Mutating an antibody Fv against a DUF3343 domain-containing protein

The target is a DUF3343 domain-containing protein from Candidatus Stercoripulliclostridium.

Target sequence: MNYLAPFKSRSEAFRLSRALNERHIASAIVNTPRSLGVSCGLTVVFDSSRLELVKELVSQLNLVSSQGIFRK

Starting Fv, with VH and VL each numbered sequentially: VH: QVQLQQWGAGLLKPSETLSLTCAVYGVSISGYLWYWIRQPPGKGLEWIGEIYHNGITNYNPSLKSRVTISVDTSKNQFSLKLSSVTAADTAVYYCARDLPAVPGIPADAIDIWGQGTMVTVSS VL: DIQMTQSPSSLSASVGDRVTITCRASQSISNFFNWYQQKPGKAPKLLIYAVKYLQSGVPSRFSGSGSGTDFTLTISSLQPEDFATYYCQQSDNYPYTFGQGTKLEIK

This is the structural model for those sequences.
Amino acid sequence: MNYLAPFKSRSEAFRLSRALNERHIASAIVNTPRSLGVSCGLTVVFDSSRLELVKELVSQLNLVSSQGIFRK
Amino acid sequence: QVQLQQWGAGLLKPSETLSLTCAVYGVSISGYLWYWIRQPPGKGLEWIGEIYHNGITNYNPSLKSRVTISVDTSKNQFSLKLSSVTAADTAVYYCARDLPAVPGIPADAIDIWGQGTMVTVSS
Amino acid sequence: DIQMTQSPSSLSASVGDRVTITCRASQSISNFFNWYQQKPGKAPKLLIYAVKYLQSGVPSRFSGSGSGTDFTLTISSLQPEDFATYYCQQSDNYPYTFGQGTKLEIK
């Protein structure tokens, strides 16, 4: 898993993780890496094959604390 | 609805380890962030730390050398251990849940609290 | 650590009064700021999250405002059941911190 979706709001990171889990899609939550140069918070880690779904979920769930999506 | 019930020994001697358990009812522990918070008698609230179901934790730096928060998803429970206690650790200890995401409103707050456990460390 | 300082530490007011409690952060924070109510012998209860949004079940006489370092909780018409201690809290940066509390007594 090599894509990172950092969120300032921890509850929003967790909401995305729950949405992926409900779809039986693997993901992990980590502390946001300092190397990303964004606010502290939590980051959802997922596979590149899920990039379009994650973008759609961020929009549909209105996760406004999203700090973008990054590739490792 | 969602309820948190907590238990553990309420009276400790100095140098012992505080151990508390919080049982979660009405929702799966997976899918939320969980907290421990304490309040010394007559004083304010102190955030101890947090855990989610995969075991990721964050601790208050003032306590992190002595604190372990753990989760047991099969029992729908999470726990607190605080080692090497002193009289300064005398407090009411609360387990709690992070407010679930509200669409369009990024926030982290504490929406549900356990009943509290008074822990007294003898002097 | 971000220190949260409440004012006043205590106050007395009559039923029907407008009450204002302030909270100042030691540095500028985002809207990750909350208010809690605690009655004696009970766990705290969330009143307001993200500066101004009422938690479900909280009466509309409660309101919050502010930004940066200065935040305010207002009770527009004090009721007898509002006797409690009120805490502000920031959840912007670790460690999350609470104000020292404001004890509200009803005359």
């Amino acid at each position: 898993m090599n894509y990172l979706a950092p969120f300032k709001s921890r509850s929003e990171a967790f909401r995305l993780s729950r949405a992926l889990n409900e779809r039986h899609i693997a993901s992990a939550i980590v502390n946001t890496p300092r190397s990303l140069g964004v606010s502290c918070g939590l980051t959802v880690v997922f596979d590149s094959s899920r990039l379009e779904l994650v973008k759609e979920l961020v929009s549909q769930l209105n996760l406004v604390s999203s700090q973008g999506i990054f590739r490792k | 609805q969602v309820q948190l019930q907590q238990w553990g020994a309420g009276l400790l001697k100095p140098s012992e380890t505080l151990s508390l358990t919080c049982a979660v009812y009405g929702v799966s522990i997976s899918g939320y962030l969980w907290y421990w918070i304490r309040q010394p008698p007559g004083k304010g609230l102190e955030w101890i730390g947090e855990i989610y179901h995969n075991g990721i934790t964050n601790y208050n730096p003032s306590l992190k050398s002595r604190v372990t928060i753990s989760v047991d998803t099969s029992k729908n429970q999470f726990s607190l251990k605080l080692s090497s206690v002193t009289a300064a650790d005398t407090a009411v200890y609360y387990c709690a849940r992070d407010l679930p995401a509200v669409p369009g409103i990024p926030a982290d707050a504490i929406d549900i609290w356990g009943q509290g456990t008074m822990v007294t460390v003898s002097s | 650590d971000i220190q949260m300082t409440q004012s006043p530490s205590s106050l007395s007011a009559s039923v029907g009064d407008r009450v204002t409690i302030t909270c100042r952060a030691s540095q500028s924070i985002s809207n990750f700021f909350n208010w809690y109510q605690q009655k004696p012998g009970k766990a705290p209860k969330l009143l307001i999250y993200a500066v101004k949004y009422l938690q479900s079940g909280v009466p509309s006489r409660f309101s919050g405002s502010g930004s940066g370092t200065d935040f305010t909780l207002t009770i527009s018409s004090l009721q007898p059941e509002d006797f409690a201690t009120y805490y502000c809290q920031q959840s912007d940066n670790y460690p999350y911190t609470f104000g020292q509390g404001t004890k509200l007594e009803i005359k």

All structures here are computed, and every change in binding is a prediction rather than a measurement.

The first candidate changes D to L at position 98 of VH, in CDR-H3, and is a better predicted binder than the starting design. The aspartate only grazes target R10 and S11, at the beginning of a helix, whereas the leucine rests against both. Nearby, VH P106 gains contact with target E12 and VH D108 gains a hydrogen bond to target S9, while the backbones of VH A107 and VL D92 lose hydrogen bonds to the target. An acid might seem the natural neighbor for an arginine, but this one makes no salt bridge to it. The position probably gains more from a nonpolar side chain that fills the space without the cost of removing water from a charge. This candidate becomes the reference, the best design so far, on which further mutations are made.

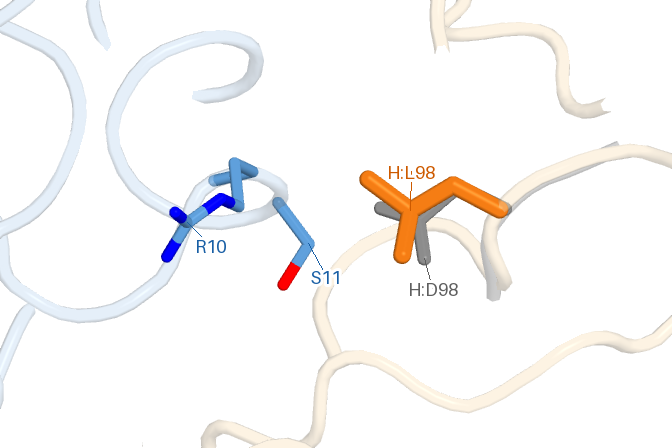
D to L at VH position 98 beside target R10 and S11, with the old side chain in gray, the new one in orange and target residues in blue. Here and below, any dashes link polar atoms that lie close in one sampled model; the text goes by what most predictions agree on, which may be fewer bonds.

The next candidate combines L to H at position 33 and I to S at position 56, both in VH. It ranks far worse than the reference. L33, in CDR-H1, normally lies against target R10 and F14, and I56, in CDR-H2, against V30 on a target strand. The mutant cannot be placed on the target with confidence, so its contacts are unknown. Both mutations make an aliphatic side chain more polar, which plausibly spoils hydrophobic contact, but their effects cannot be separated. Neither is kept.

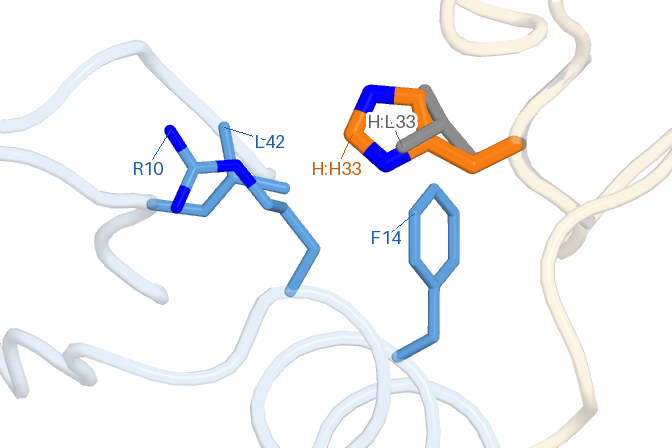
L to H at VH position 33, overlaid on the reference pose, with target R10, F14 and L42.

With G to Y at position 31 of VH, predicted affinity falls sharply. In the reference, this CDR-H1 glycine forms a backbone hydrogen bond to R18, farther along the target helix. The tyrosine version yields no reliable model of the complex. A large, rigid ring may be difficult to fit beside the helix, although there is no trustworthy structure to confirm this. The reference is unchanged.

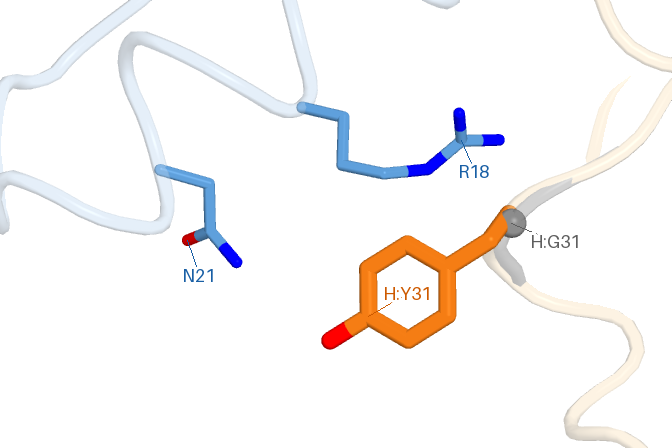
G to Y at VH position 31, overlaid on the reference pose, with target R18 and N21.

Changing Y to L at position 94 of VL, in CDR-L3, improves the modelled interface. The tyrosine both touches target R10 and hydrogen bonds to it. Leucine retains only the nonpolar contact, and neighboring VL Y96 also loses its hydrogen bond and side-chain contact with R10. These losses do not explain an improvement. One possibility is that a smaller aliphatic group fits better along the arginine's hydrocarbon stem. The mutation is carried forward, so the reference now has both VH L98 and VL L94.

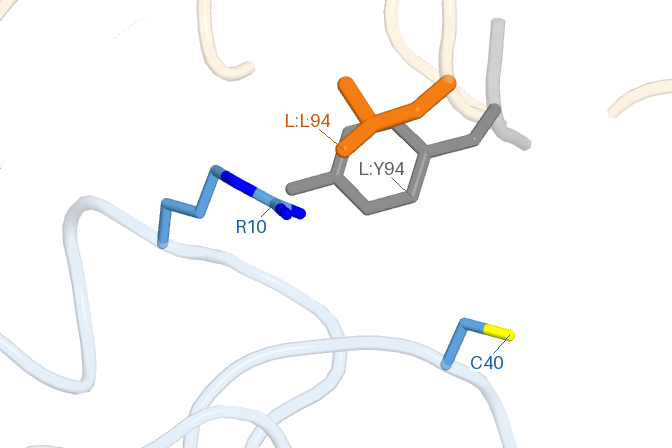
Y to L at VL position 94, with target R10 and C40.

P to D at position 103 of VH leaves predicted affinity essentially unchanged. Proline and aspartate alike make only glancing contact with target L61 and N62. Elsewhere, VH I56 reaches target I29 and VH A107 recovers a backbone hydrogen bond to target S11, with no net benefit. Since two such different residues perform alike, this CDR-H3 side chain probably contributes little to the interface. The reference keeps its proline.

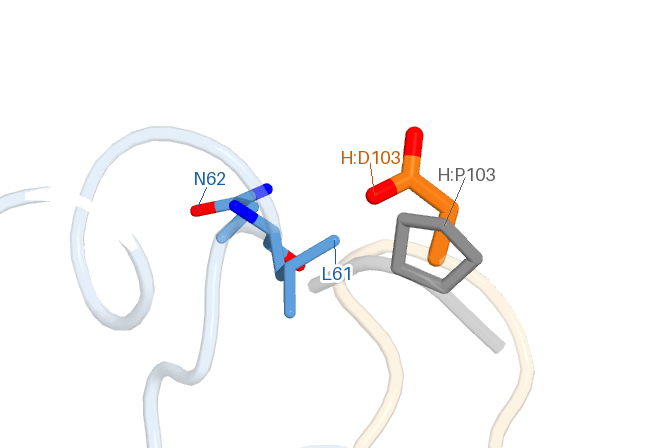
P to D at VH position 103, with target L61 and N62.

H to I at position 53 of VH is then paired with F to S at position 32 of VL, and the modelled interface deteriorates greatly. H53, in CDR-H2, only brushes target F14, while F32, in CDR-L1, lies against the target loop residues K8 and S9. Neither replacement maintains a contact. The Fv shifts on the target, bringing VH I56 against target I29 and taking VH A101 away from target E12. Losing the broad aromatic surface of F32 is a plausible cause, but the mutation at position 53 may also contribute. Both are discarded.

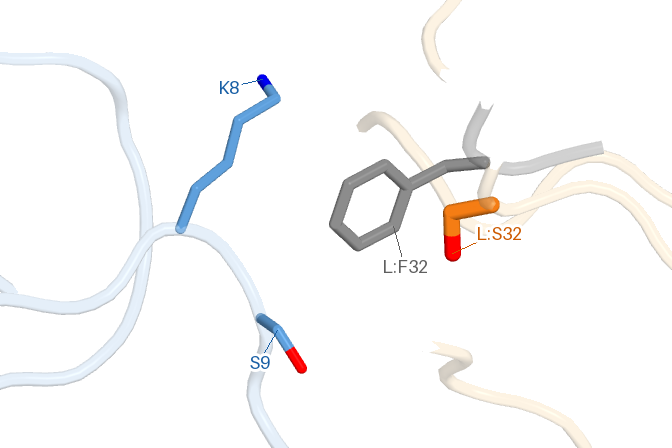
F to S at VL position 32, with target K8 and S9.

A candidate with D to L at position 108 of VH is a much poorer predicted binder. This CDR-H3 aspartate sits against target S9 and R10, hydrogen bonds to S9 and S11, and also bonds to the backbone of R10 and S11. With leucine, no dependable binding arrangement emerges. The first turn of a helix exposes backbone NH groups that a carboxylate is well suited to cap, and leucine cannot accept their hydrogen bonds. That likely explains why the same substitution has opposite effects at positions 98 and 108: the first aspartate is hardly engaged, while the second has well-placed partners. D108 stays.

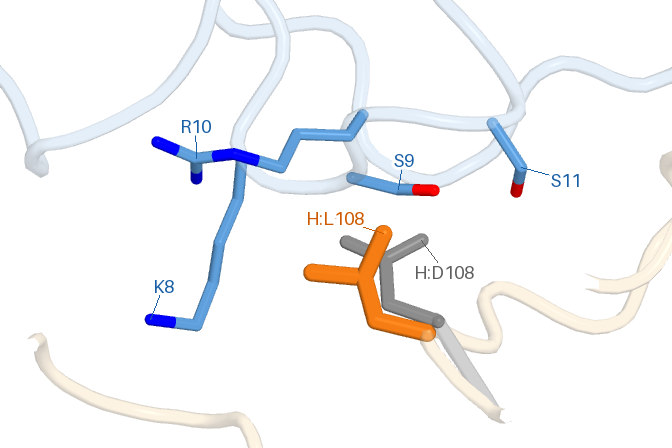
D to L at VH position 108, overlaid on the reference pose, with target K8, S9, R10 and S11.

Together, N to E at position 58 and D to R at position 108 of VH are expected to reduce affinity severely. N58, in CDR-H2, hydrogen bonds to N31 on a target strand in the reference, but the position of the mutant Fv is too uncertain to assign contacts. Arginine at 108 would remove the capping carboxylate and put a positive charge near target K8 and R10. Since replacing D108 alone is already very damaging in the predictions, this pair says little about glutamate at 58. Neither mutation is adopted.

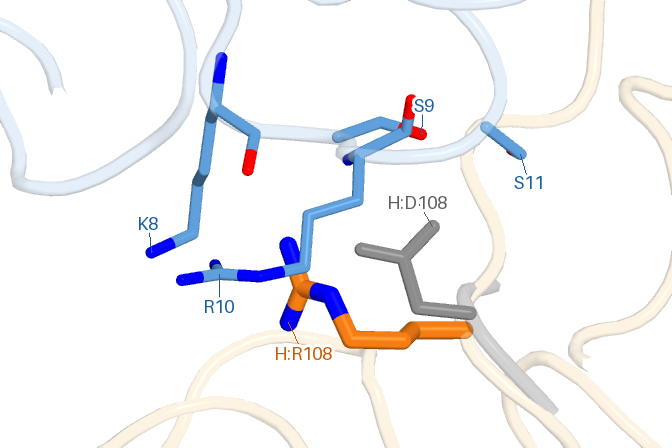
D to R at VH position 108, overlaid on the reference pose, with target K8, S9, R10 and S11.

Predicted affinity falls steeply with Y to E at position 52 of VH. The CDR-H2 tyrosine covers a hydrophobic patch formed by F14 on the target helix and I29 and L42 on its strands. The glutamate version has no well-defined placement on the target. It presumably both loses the ring's contact area and presents a charge to a surface that cannot compensate for it. The tyrosine is retained.

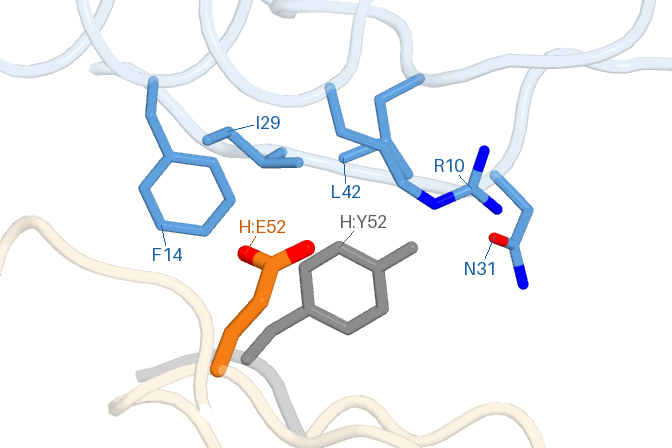
Y to E at VH position 52, overlaid on the reference pose, with target R10, F14, I29, N31 and L42.

The candidate carrying G to V at position 104 of VH ranks much worse. The glycine joins CDR-H3 to the target loop at N62 through a hydrogen bond between the two backbones, whereas valine has no persistent contact with the target. VH A101 also loses contact with target E12, and a new backbone hydrogen bond from VH L99 to target S11 does not make up the difference. Glycine allows close approach and backbone angles that a beta-branched residue resists, and either property could matter here. The reference stands.

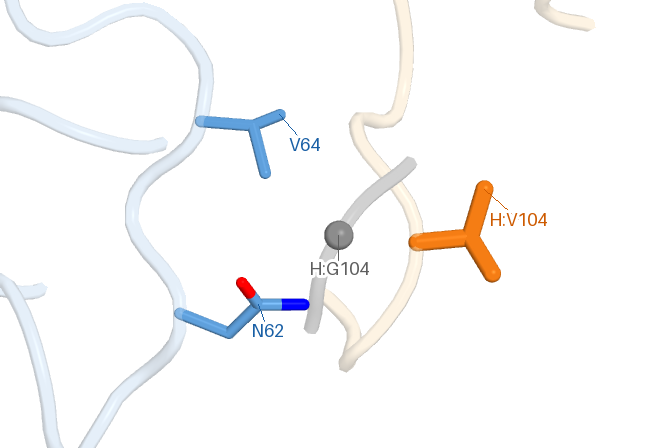
G to V at VH position 104, with target N62 and V64.

Combining L to Q at position 98 of VH with F to S at position 32 of VL gives a far poorer predicted binder. Glutamine still touches target S11 but gives up the leucine's contact with R10, and serine again fails to hold target K8 and S9. The result is consistent with a preference for a nonpolar residue at 98. It is also the second large decline involving serine at VL 32, which casts suspicion on that mutation, although it is not tested alone. Both are rejected.

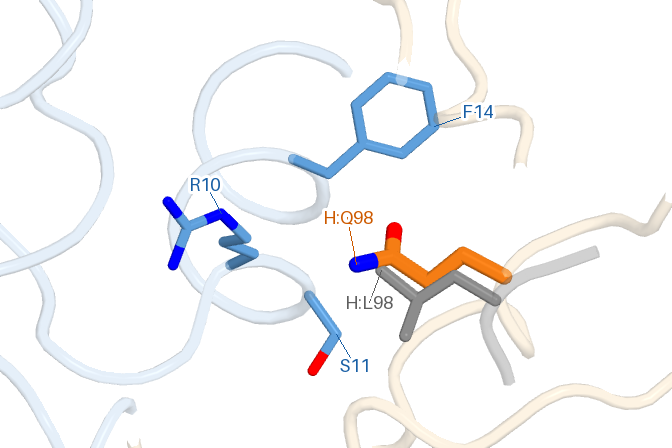
L to Q at VH position 98, with target R10, S11 and F14.

G to L at position 31 and A to G at position 101, both in VH, are together expected to enhance affinity greatly. In the current reference, G31 only skims target F14. Leucine lies along target R18 and N21 and makes a backbone hydrogen bond to R18. Position 101, in CDR-H3, meanwhile trades the alanine's contacts with target S11 and E12 for faint ones with S11 and R15. VH Y32 now rests against R18, the backbone of VH P100 hydrogen bonds to it, and VH I56 reaches target I29.

The gain probably reflects this fuller enclosure of R18. Leucine may fit where tyrosine did not because it is smaller and more flexible, while glycine at 101 may let CDR-H3 settle differently. Neither mutation can be given sole credit, and both enter the new reference.

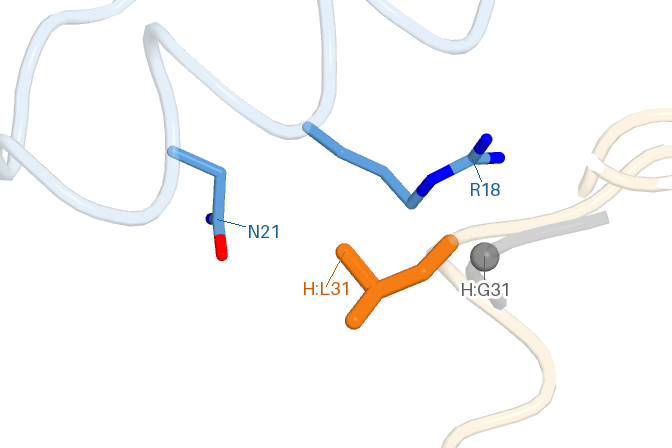
G to L at VH position 31, with target R18 and N21.

On this background, D to G at position 108 of VH makes the modelled interface deteriorate drastically. The aspartate still bonds to target S9, S11 and the backbone at the start of the helix, and without it the complex cannot be modelled reliably. Glycine adds no bulk, so crowding is unlikely to be the common problem with leucine, arginine and glycine here. All three lack the carboxylate, which appears to be the essential feature. D108 is again retained.

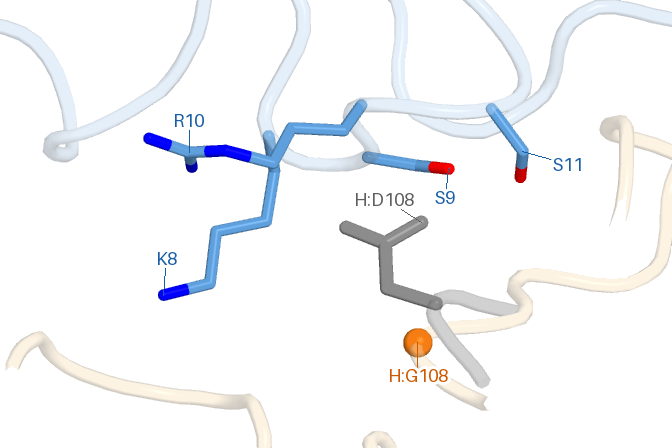
D to G at VH position 108, overlaid on the reference pose, with target K8, S9, R10 and S11.

With L to N at position 33 of VH, the candidate ranks far worse. Leucine spans target R10 and F14, while the asparagine version finds no convincing position on the target. The two side chains are similar in size, so polarity is the likelier problem: an amide is a poor partner for a phenyl ring and the stem of an arginine. The earlier candidate with histidine here fits that reading, and this one shows that changing position 33 alone is enough for a large predicted loss. The leucine stays.

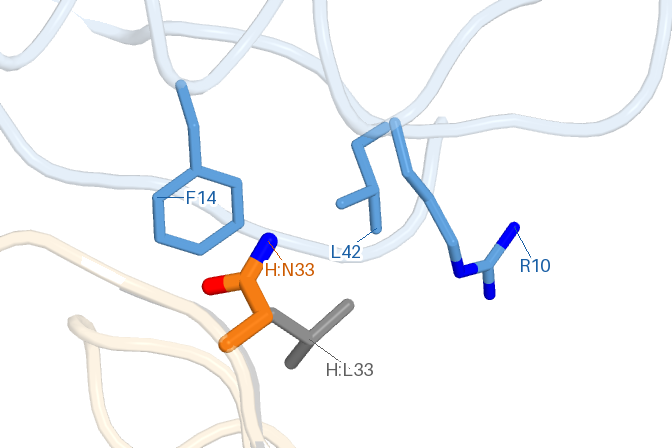
L to N at VH position 33, overlaid on the reference pose, with target R10, F14 and L42.

Predicted affinity falls when L is changed to I at position 31 of VH. Isoleucine preserves both the backbone hydrogen bond and the side-chain contact with target R18, but no longer reaches N21. The residues are isomers, so the difference probably lies in shape, with leucine branching farther from the backbone and extending better along the helix. This supports a contribution from L31 to the earlier gain, without ruling out one from G101. The reference keeps L31.

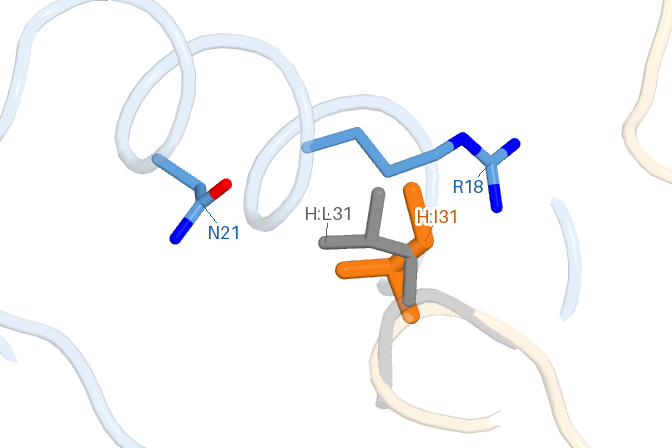
L to I at VH position 31, with target R18 and N21.

The best design overall carries G to L at position 31, D to L at position 98 and A to G at position 101 in VH, together with Y to L at position 94 in VL. It is a far better predicted binder than the starting Fv, and its interface is modelled with confidence.

Final sequences: VH: QVQLQQWGAGLLKPSETLSLTCAVYGVSISLYLWYWIRQPPGKGLEWIGEIYHNGITNYNPSLKSRVTISVDTSKNQFSLKLSSVTAADTAVYYCARLLPGVPGIPADAIDIWGQGTMVTVSS VL: DIQMTQSPSSLSASVGDRVTITCRASQSISNFFNWYQQKPGKAPKLLIYAVKYLQSGVPSRFSGSGSGTDFTLTISSLQPEDFATYYCQQSDNLPYTFGQGTKLEIK

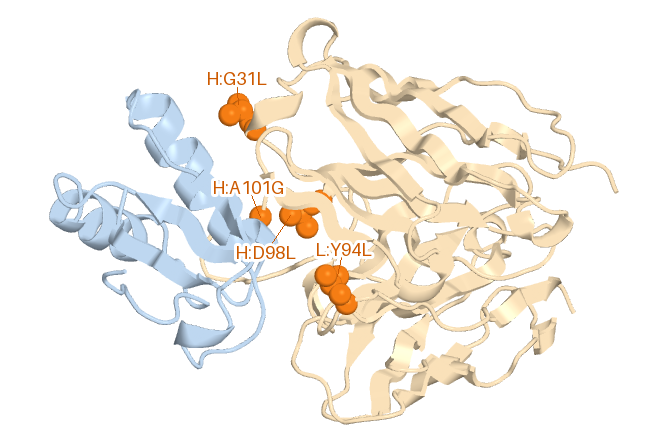
The final complex, with the target in pale blue, the Fv in pale orange and side chains that differ from the start as orange spheres.

Against this target, the predictions favor a binder that follows the helix from R10 to N21. The start of that helix calls for a carboxylate, supplied by VH D108, to bond with the serines and exposed backbone. Target R10 is best flanked by leucines at VH 33, VH 98 and VL 94, with polar partners supplied in the final model by a salt bridge from VH E50 and a restored hydrogen bond from VL Y96. The target patch around F14 and I29 suits the aromatic VH Y52. Near target R18 and N21, leucine at VH 31, accompanied by glycine at VH 101, is the best combination tried. Glycine at VH 104 preserves the backbone link to target N62, and, less certainly, phenylalanine at VL 32 is worth keeping against target K8 and S9.

The predictions argue against removing the VH 108 carboxylate, putting polar or charged side chains at VH 33 or 52, and placing a branched side chain at VH 104. At VH 31, hydrophobicity alone is not enough: tyrosine is strongly disfavored, and even isoleucine ranks below leucine.